Mutational analysis of an antibody Fv designed against a DUF1798 family protein

The target was a DUF1798 family protein from Bacillaceae: MENYEKLIKLTNMLKTFNNKCIGILEQRKELTHVEVDFYREVYPFANEVNKILDMWKTNAFQWINEQNPKYIYPLQIESTIENLQTLSVQVFYNEGKGKRLLNLHQSVDYLLNAMISELKEK

The starting Fv (numbered sequentially along each chain, with H: and L: marking heavy and light residues and target residues left unprefixed) was: VH: EVQLVESGGGLVQPGGSLRLSCAASGFTFSDYNMSWVRQAPGKGLEWVSLITQRGSFTYYADSVKGRFTISRDNSKNTLYLQMNSLRAEDTAVYYCARIAPPGLSFPMDVWGQGTLVTVSS VL: DIQMTQSPSSLSASVGDRVTITCQASQDIHTFLNWYQQKPGKAPKLLIYDASKLQTGVPSRFSGSGSGTDFTFTISSLQPEDIATYYCQQLVDRSATFGQGTKVEIK

Predicted starting complex, target first:
Amino acid sequence: MENYEKLIKLTNMLKTFNNKCIGILEQRKELTHVEVDFYREVYPFANEVNKILDMWKTNAFQWINEQNPKYIYPLQIESTIENLQTLSVQVFYNEGKGKRLLNLHQSVDYLLNAMISELKEK
Amino acid sequence: EVQLVESGGGLVQPGGSLRLSCAASGFTFSDYNMSWVRQAPGKGLEWVSLITQRGSFTYYADSVKGRFTISRDNSKNTLYLQMNSLRAEDTAVYYCARIAPPGLSFPMDVWGQGTLVTVSS
Amino acid sequence: DIQMTQSPSSLSASVGDRVTITCQASQDIHTFLNWYQQKPGKAPKLLIYDASKLQTGVPSRFSGSGSGTDFTFTISSLQPEDIATYYCQQLVDRSATFGQGTKVEIK
């Protein structure tokens, strides 16, 4: 319990970031081709997401090594890291990719929810 | 149309090197994990290597670890396999495979037609 | 590594027969198992993913079931075009393994 409170917190922060990605995607759909300011909008958001992902990665792998959770595997963690990295940038750029980006969001959400369920049991 | 096309196979001496390429088209290449799978003549499928969509994570079968290197160039929609210190048992058809997004079973949903590598003196 | 054991290694059946192939994992892999068909001289083709889900465009005569360590693949009514070798495969850890394959022939 005590060993994994930080991981639960980090996982919930990633769920929040994943939802923010969808919020940004929806906002950008409503804009007529307004230029994206990379350094004021994209970089600060993506950088914040990456900072949490780095800590999450370390804590998630420690959990997997120590507890060997039955249905959570390293490749799922690694794919989720890369999916969120992709989302955190690409949701700002409206090129008709909404369905594709929504699919990545759903994949991330599925893993994060599965982890919370496993962490609540142990 | 979704396609994977392997190239770079051929005849090579034991101890030699060869580089395989896999050209992807008809889909957003950078969204997919990719894999190499090989099949020796008359034998079953053997997984060789996997690379994640941005290339941050790579995995290898024990039989090729230290000798083979998987890589990708997302700007060129191309997957690579660098094969060094080749041995007779590396003789196989090498397939490039796309790993489907979402889901926890990571199925290989698109395959190339393969390229033959023959390692023989 | 997780070992995948398929049975049988080969079988012969008549058109219209029900064909059953089994796959056993050396440890519990939940439903994280896929089935592939490979016809002679061709690349493999995904049929079933996540143990029981039918890939788009695959005929409904193909089905899969099971969880944990024991999995079953079924062709409800064998057709001439189903002559092939069938493989199960897992990728739950950082490495994949295929079963050894089951060759299906028509009598």

All structures and binding outcomes described here were computed rather than measured.

The first candidate was H:T52R+H:R54G+L:H30D. Originally, H:T52 hydrogen-bonded to E82, H:R54 hydrogen-bonded to E82 and Q85, and L:H30 lay against Y71. Carrying these mutations, the binder was predicted to be severely impaired relative to the start, which remained the working design. No reliable pose emerged, so the loss could not be traced to particular contacts.

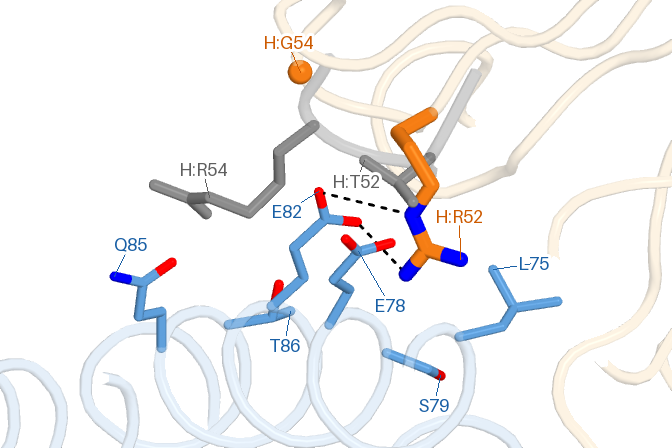
H:T52R+H:R54G near E78, E82 and Q85, with old side chains gray, new ones orange and target residues blue. In every panel, a dashed line is a polar contact in that particular model; a bond that most other predictions lack is treated as absent in the text.

H:G55N+L:L91D replaced a glycine that grazed E82 and a leucine that rested on L75. Against the working design, the pair was predicted to leave a far poorer binder. The complex could not be modelled with confidence, although a carboxylate beside the nonpolar L75 was a plausible liability.

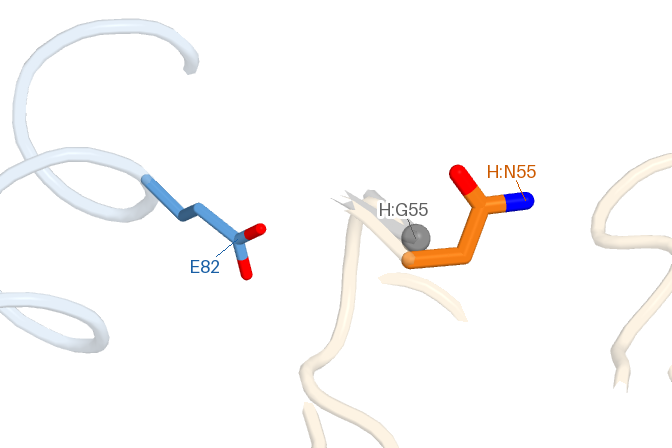
H:G55N beside E82.

H:N33S+H:F57L+L:L91K altered an asparagine at the margin of L75 and S79, a ring lying across K57, E78 and E82, and the same leucine on L75. Model output indicated greatly impaired binding, with no dependable pose. The missing ring or the charge near L75 may have contributed.

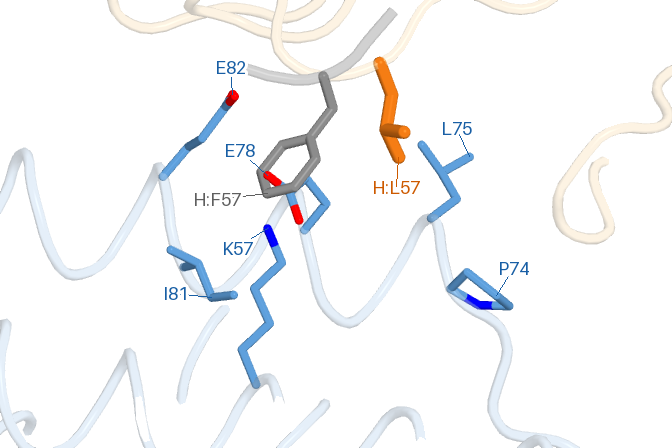
H:F57L with K57, E78 and E82.

H:F57Y+H:P107Y+H:M108F changed the ring on K57, E78 and E82 and two CDR-H3 residues without stable target contacts. According to the prediction, the mutations made the binder better at holding the target, and this became the working design. H:Y57 kept the packing and added a hydrogen bond to K57. Backbone hydrogen bonds also formed from H:P102 to S107 and from H:L104 to Q76, while H:L104 shifted its packing from Q76 to L111. The new hydroxyl, a reshaped CDR-H3 or both could explain the gain.

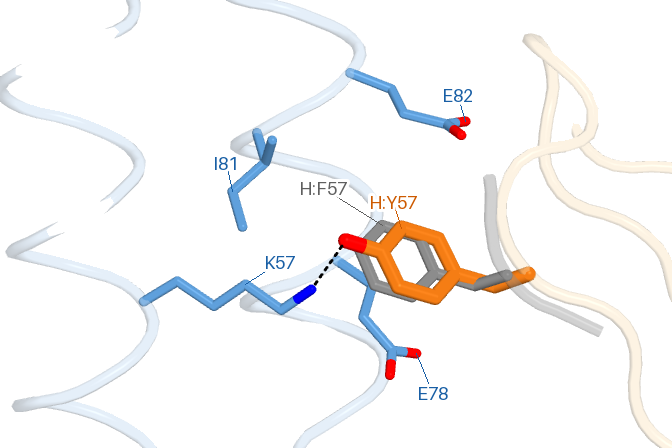
H:F57Y with K57, E78, I81 and E82.

In L:H30V+L:R94E, the outgoing histidine had touched Y71, and the arginine had contacted P74 and formed a salt bridge with E78. This candidate was expected to stick to the target less well than the working design. L:V30 met K70 and Y71, and L:E94 still reached P74, but the salt bridge disappeared, as did the contacts of L:D28 with Y71. Charge reversal near E78 was a likely cost, despite some new contacts elsewhere.

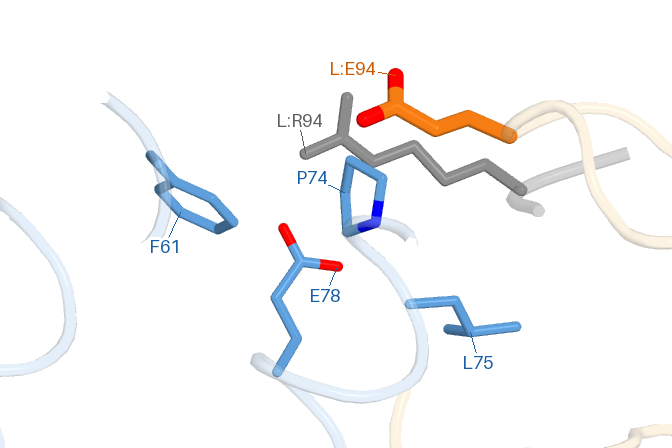
L:R94E with F61, P74, L75 and E78.

H:P101L+L:D28E+L:L91S replaced a proline that skimmed S107, an aspartate bonded to K70 and Y71, and the leucine on L75. In the model, this sequence bound far more loosely. The Fv adopted a different pose, with L:E28 at N12, M13 and T16, L:S91 at K20, and H:L101 lacking a stable partner. The move suggested that the light chain's original anchoring had been disrupted.

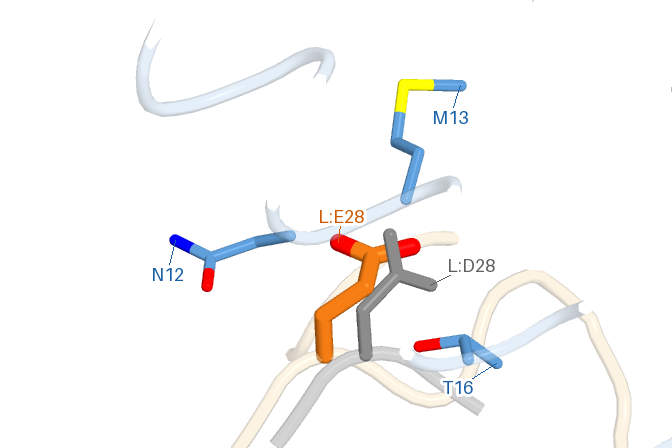
L:D28E near N12, M13 and T16, with the old binder laid onto the new pose.

H:Q53I+H:R54P+H:Y57H changed three CDR-H2 residues that contacted E82 and hydrogen-bonded, respectively, to N83, to Q85 and T86, and to K57. With these mutations, predicted binding was heavily impaired relative to the working design. No trustworthy pose was obtained. Isoleucine and proline cannot make side-chain hydrogen bonds, and proline may also have distorted the loop.

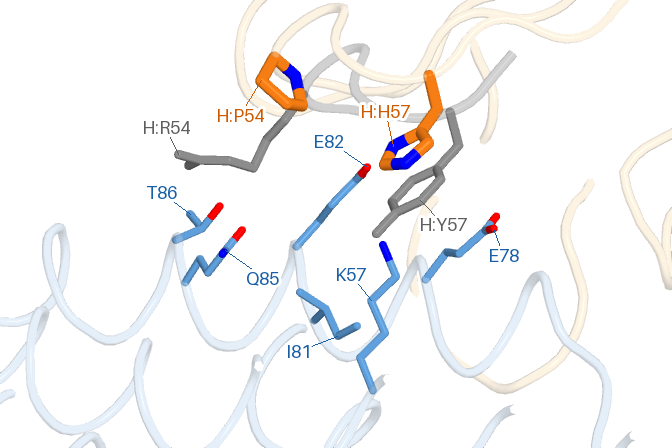
H:R54P+H:Y57H with K57, E78, E82, Q85 and T86.

L:D28F+L:F32I replaced the aspartate engaging K70 and Y71 and the ring resting on Y73. Compared with the working design, the result was predicted to be a much poorer binder. L:I32 still touched Y73, but L:F28 made no lasting contact, and H:L104 lost its interactions with Q76, L111 and A114. Losing the K70 salt bridge or the aromatic pairing with Y73 may have unsettled the wider interface.

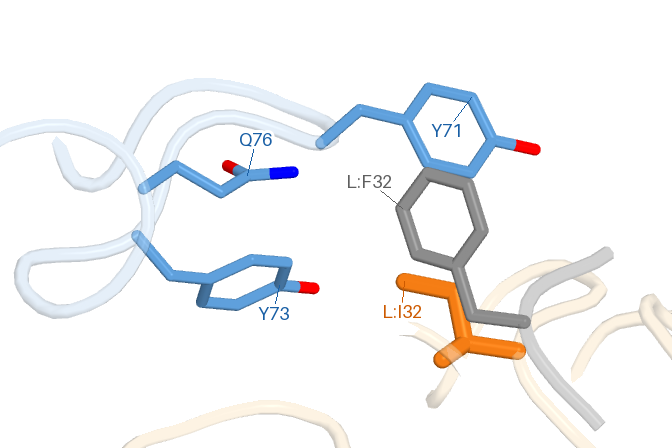
L:F32I with Y71, Y73 and Q76.

H:D31N+H:Y57G+H:P102M altered the salt-bridge partner of R100, the tyrosine spanning K57, E78 and E82, and the proline whose backbone bonded to S107. The model reported sharply impaired binding. H:N31 only brushed R100 and its surroundings, the other two positions lost steady contact, and H:R54, H:S56 and H:Y59 each gave up an interaction. Neutralizing the aspartate and removing a ring that may have supported CDR-H2 were both credible causes.

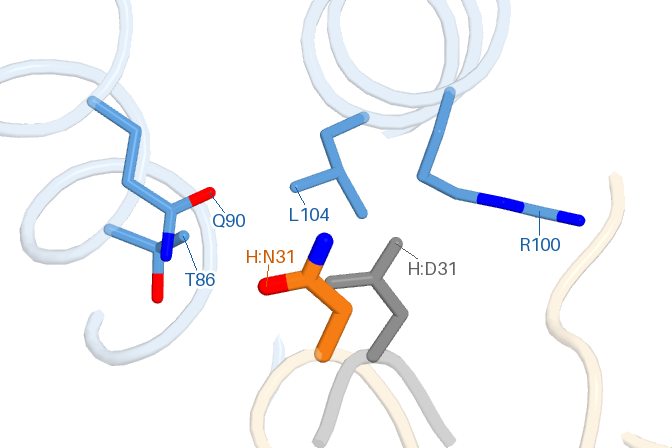
H:D31N with target residues T86, Q90, R100 and L104.

H:S56D replaced a serine that hydrogen-bonded to E82 through both side chain and backbone. By prediction, it made the binder about as good at holding the target, and it was not retained. The backbone bond survived, while the new carboxylate sat close to that of E82. The contacts did not explain why these like charges were tolerated.

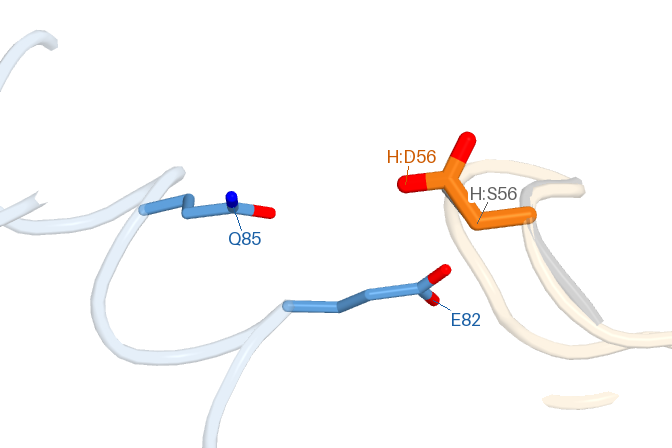
H:S56D with E82 and Q85.

H:P102D+L:D93N changed the proline bonded to S107 and an aspartate lying against Y73 and P74. The binder bearing both was expected to stick better than the working design, and replaced it. H:D102 had no stable target contact and L:N93 stayed on Y73, while H:L104 gained packing against Q76 and L:F32 against Y71. The benefit may have been indirect and could not be assigned to either mutation.

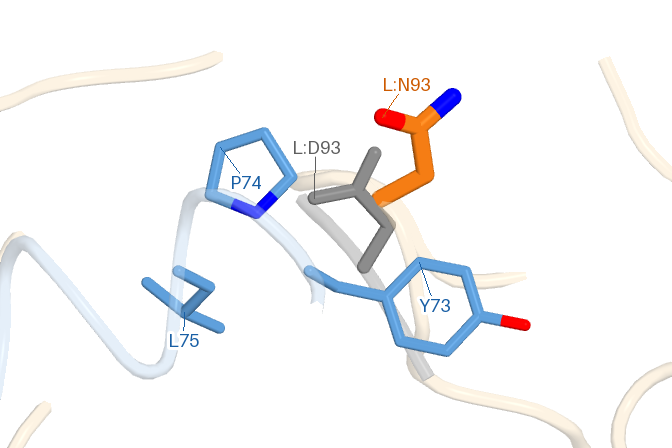
L:D93N with Y73, P74 and L75.

H:L50R+H:T52S+L:N93I replaced residues contacting L75, E82 and Y73, respectively. This sequence bound with roughly unchanged computed tightness and was not carried forward. H:R50 kept the L75 contact and added a salt bridge to E78, H:S52 preserved the E82 hydrogen bond, and L:I93 only grazed Y73 and L75. Gains and losses may have cancelled.

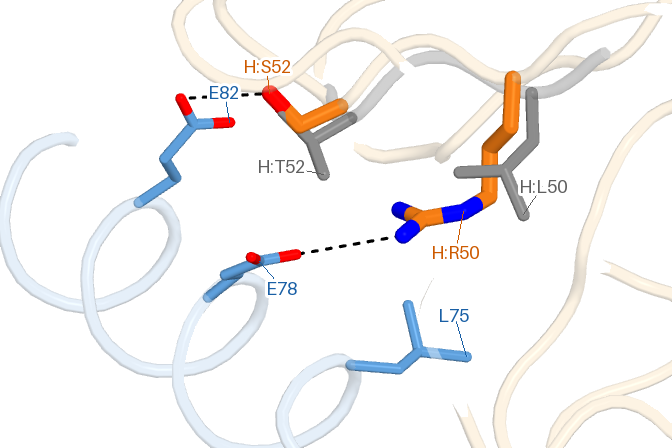
H:L50R+H:T52S with L75, E78 and E82.

H:N33A shortened the asparagine that lightly touched L75 and S79. Carrying it, the binder showed improved predicted binding and became the working design. H:A33 made no steady contact, and H:Q53 lost a hydrogen bond to the S79 backbone, so the contacts did not account for the gain. One possibility was that alanine avoided burying a poorly satisfied amide.

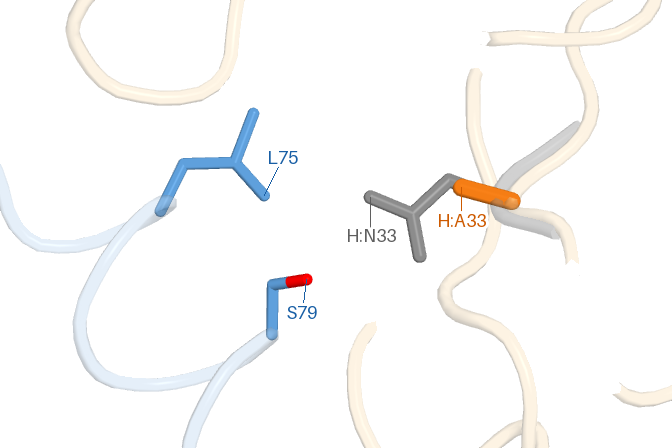
H:N33A with L75 and S79.

L:L91T changed only the leucine on L75. Against the working design, it was predicted to give a far poorer binder. L:T91 did not hold L75, and packing of H:L104 against Q76 and H:F106 against S79 was also lost. A sizeable nonpolar side chain appeared necessary here, consistent with the earlier candidates containing aspartate, lysine or serine.

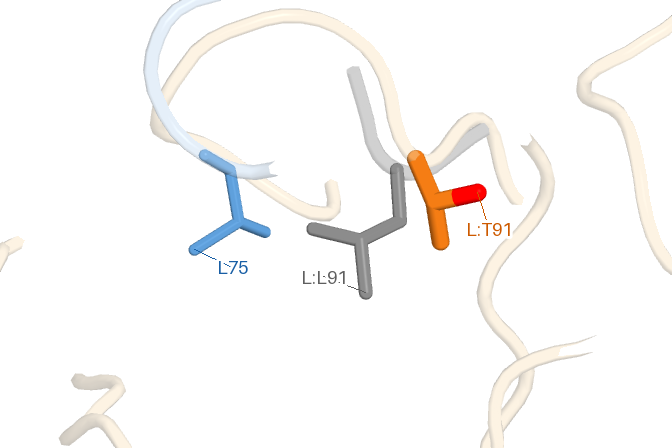
L:L91T beside L75.

H:Y59F removed the hydroxyl from a tyrosine that lay against E78 and hydrogen-bonded to it. Model output showed essentially unaltered binding, and the working design was kept. The ring stayed on E78, although the hydrogen bond and the contact between H:L50 and L75 were lost. The hydroxyl evidently contributed little.

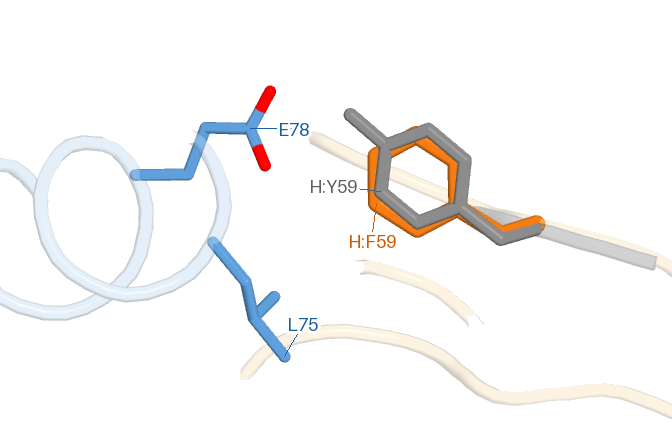
H:Y59F with L75 and E78.

L:F32W enlarged the ring on Y73. According to the prediction, the binder was not appreciably better or worse at holding the target, and the mutation was set aside. L:W32 reached both Y71 and Y73, and L:D28 regained Y71, but H:L50 lost L75 and H:L104 lost A114. The larger ring seemed to trade some contacts for others.

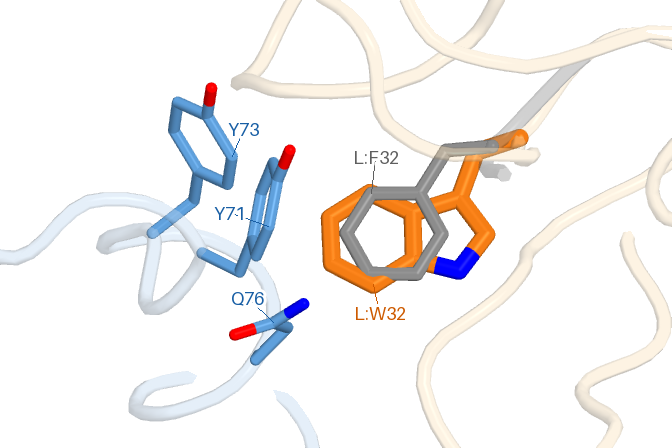
L:F32W with Y71, Y73 and Q76.

H:Q53F replaced a glutamine that hydrogen-bonded to S79 and N83 and, through its backbone, to E82. This binder was expected to stick far less well than the working design. H:F53 kept the backbone bond and lay against E82 and N83, but the side-chain bonds vanished. So did the hydrogen bond from H:Y57 to K57 and the packing of H:T28 against R100 and H:L50 against L75. Nonpolar bulk apparently could not substitute for hydrogen bonding at this polar patch.

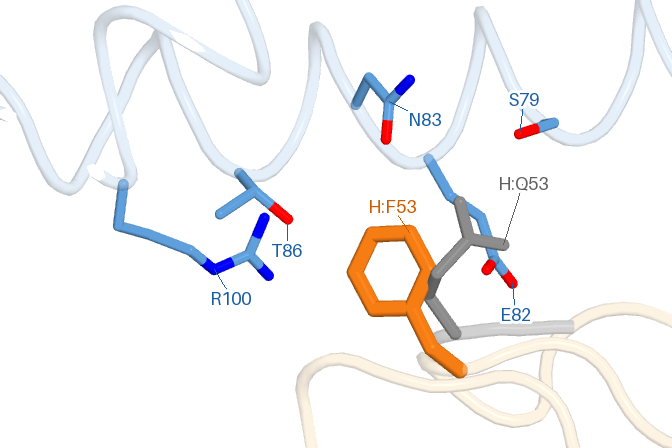
H:Q53F with S79, E82, N83, T86 and R100.

The best design overall carried H:N33A+H:F57Y+H:P102D+H:P107Y+H:M108F+L:D93N. It was predicted to bind far better than the start, and its interface was modelled with confidence.

Its sequence was: VH: EVQLVESGGGLVQPGGSLRLSCAASGFTFSDYAMSWVRQAPGKGLEWVSLITQRGSYTYYADSVKGRFTISRDNSKNTLYLQMNSLRAEDTAVYYCARIAPDGLSFYFDVWGQGTLVTVSS VL: DIQMTQSPSSLSASVGDRVTITCQASQDIHTFLNWYQQKPGKAPKLLIYDASKLQTGVPSRFSGSGSGTDFTFTISSLQPEDIATYYCQQLVNRSATFGQGTKVEIK

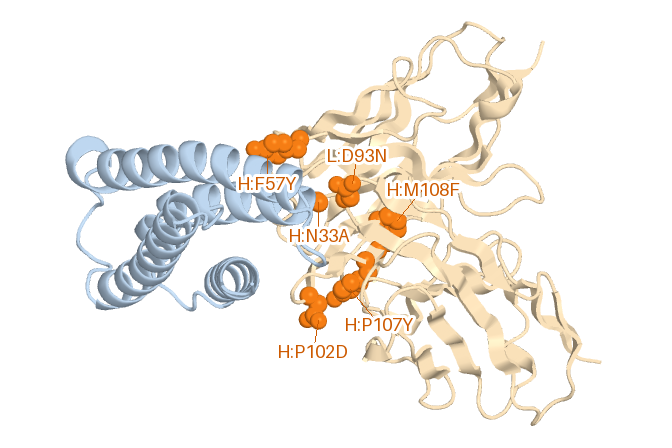
The final complex, with the target pale blue, the binder pale orange and side chains that differ from the start as orange spheres.

Taken together, the predictions most clearly favored a hydrophobic leucine at L:91 against L75 and a hydrogen-bonding glutamine at H:53 facing S79 and N83. Combined mutations gave less direct support for tyrosine at H:57, an intact set of CDR-H2 hydrogen bonds around E82 and Q85, and the charge pairs H:D31 with R100, L:D28 with K70 and L:R94 with E78. Nonpolar packing came from H:L104 on Y110, L111 and A114, H:F106 on L75 and Q76, and an aromatic L:32 on Y73. Alanine was preferred to asparagine at H:33, whereas the retained CDR-H3 changes and L:N93 were favored only in combination, and the hydroxyls at H:56 and H:59 appeared dispensable. The predictions argued against small polar or charged residues at L:91, hydrophobic replacements at H:53 and, more tentatively, shrinking H:57 or breaking the salt bridges.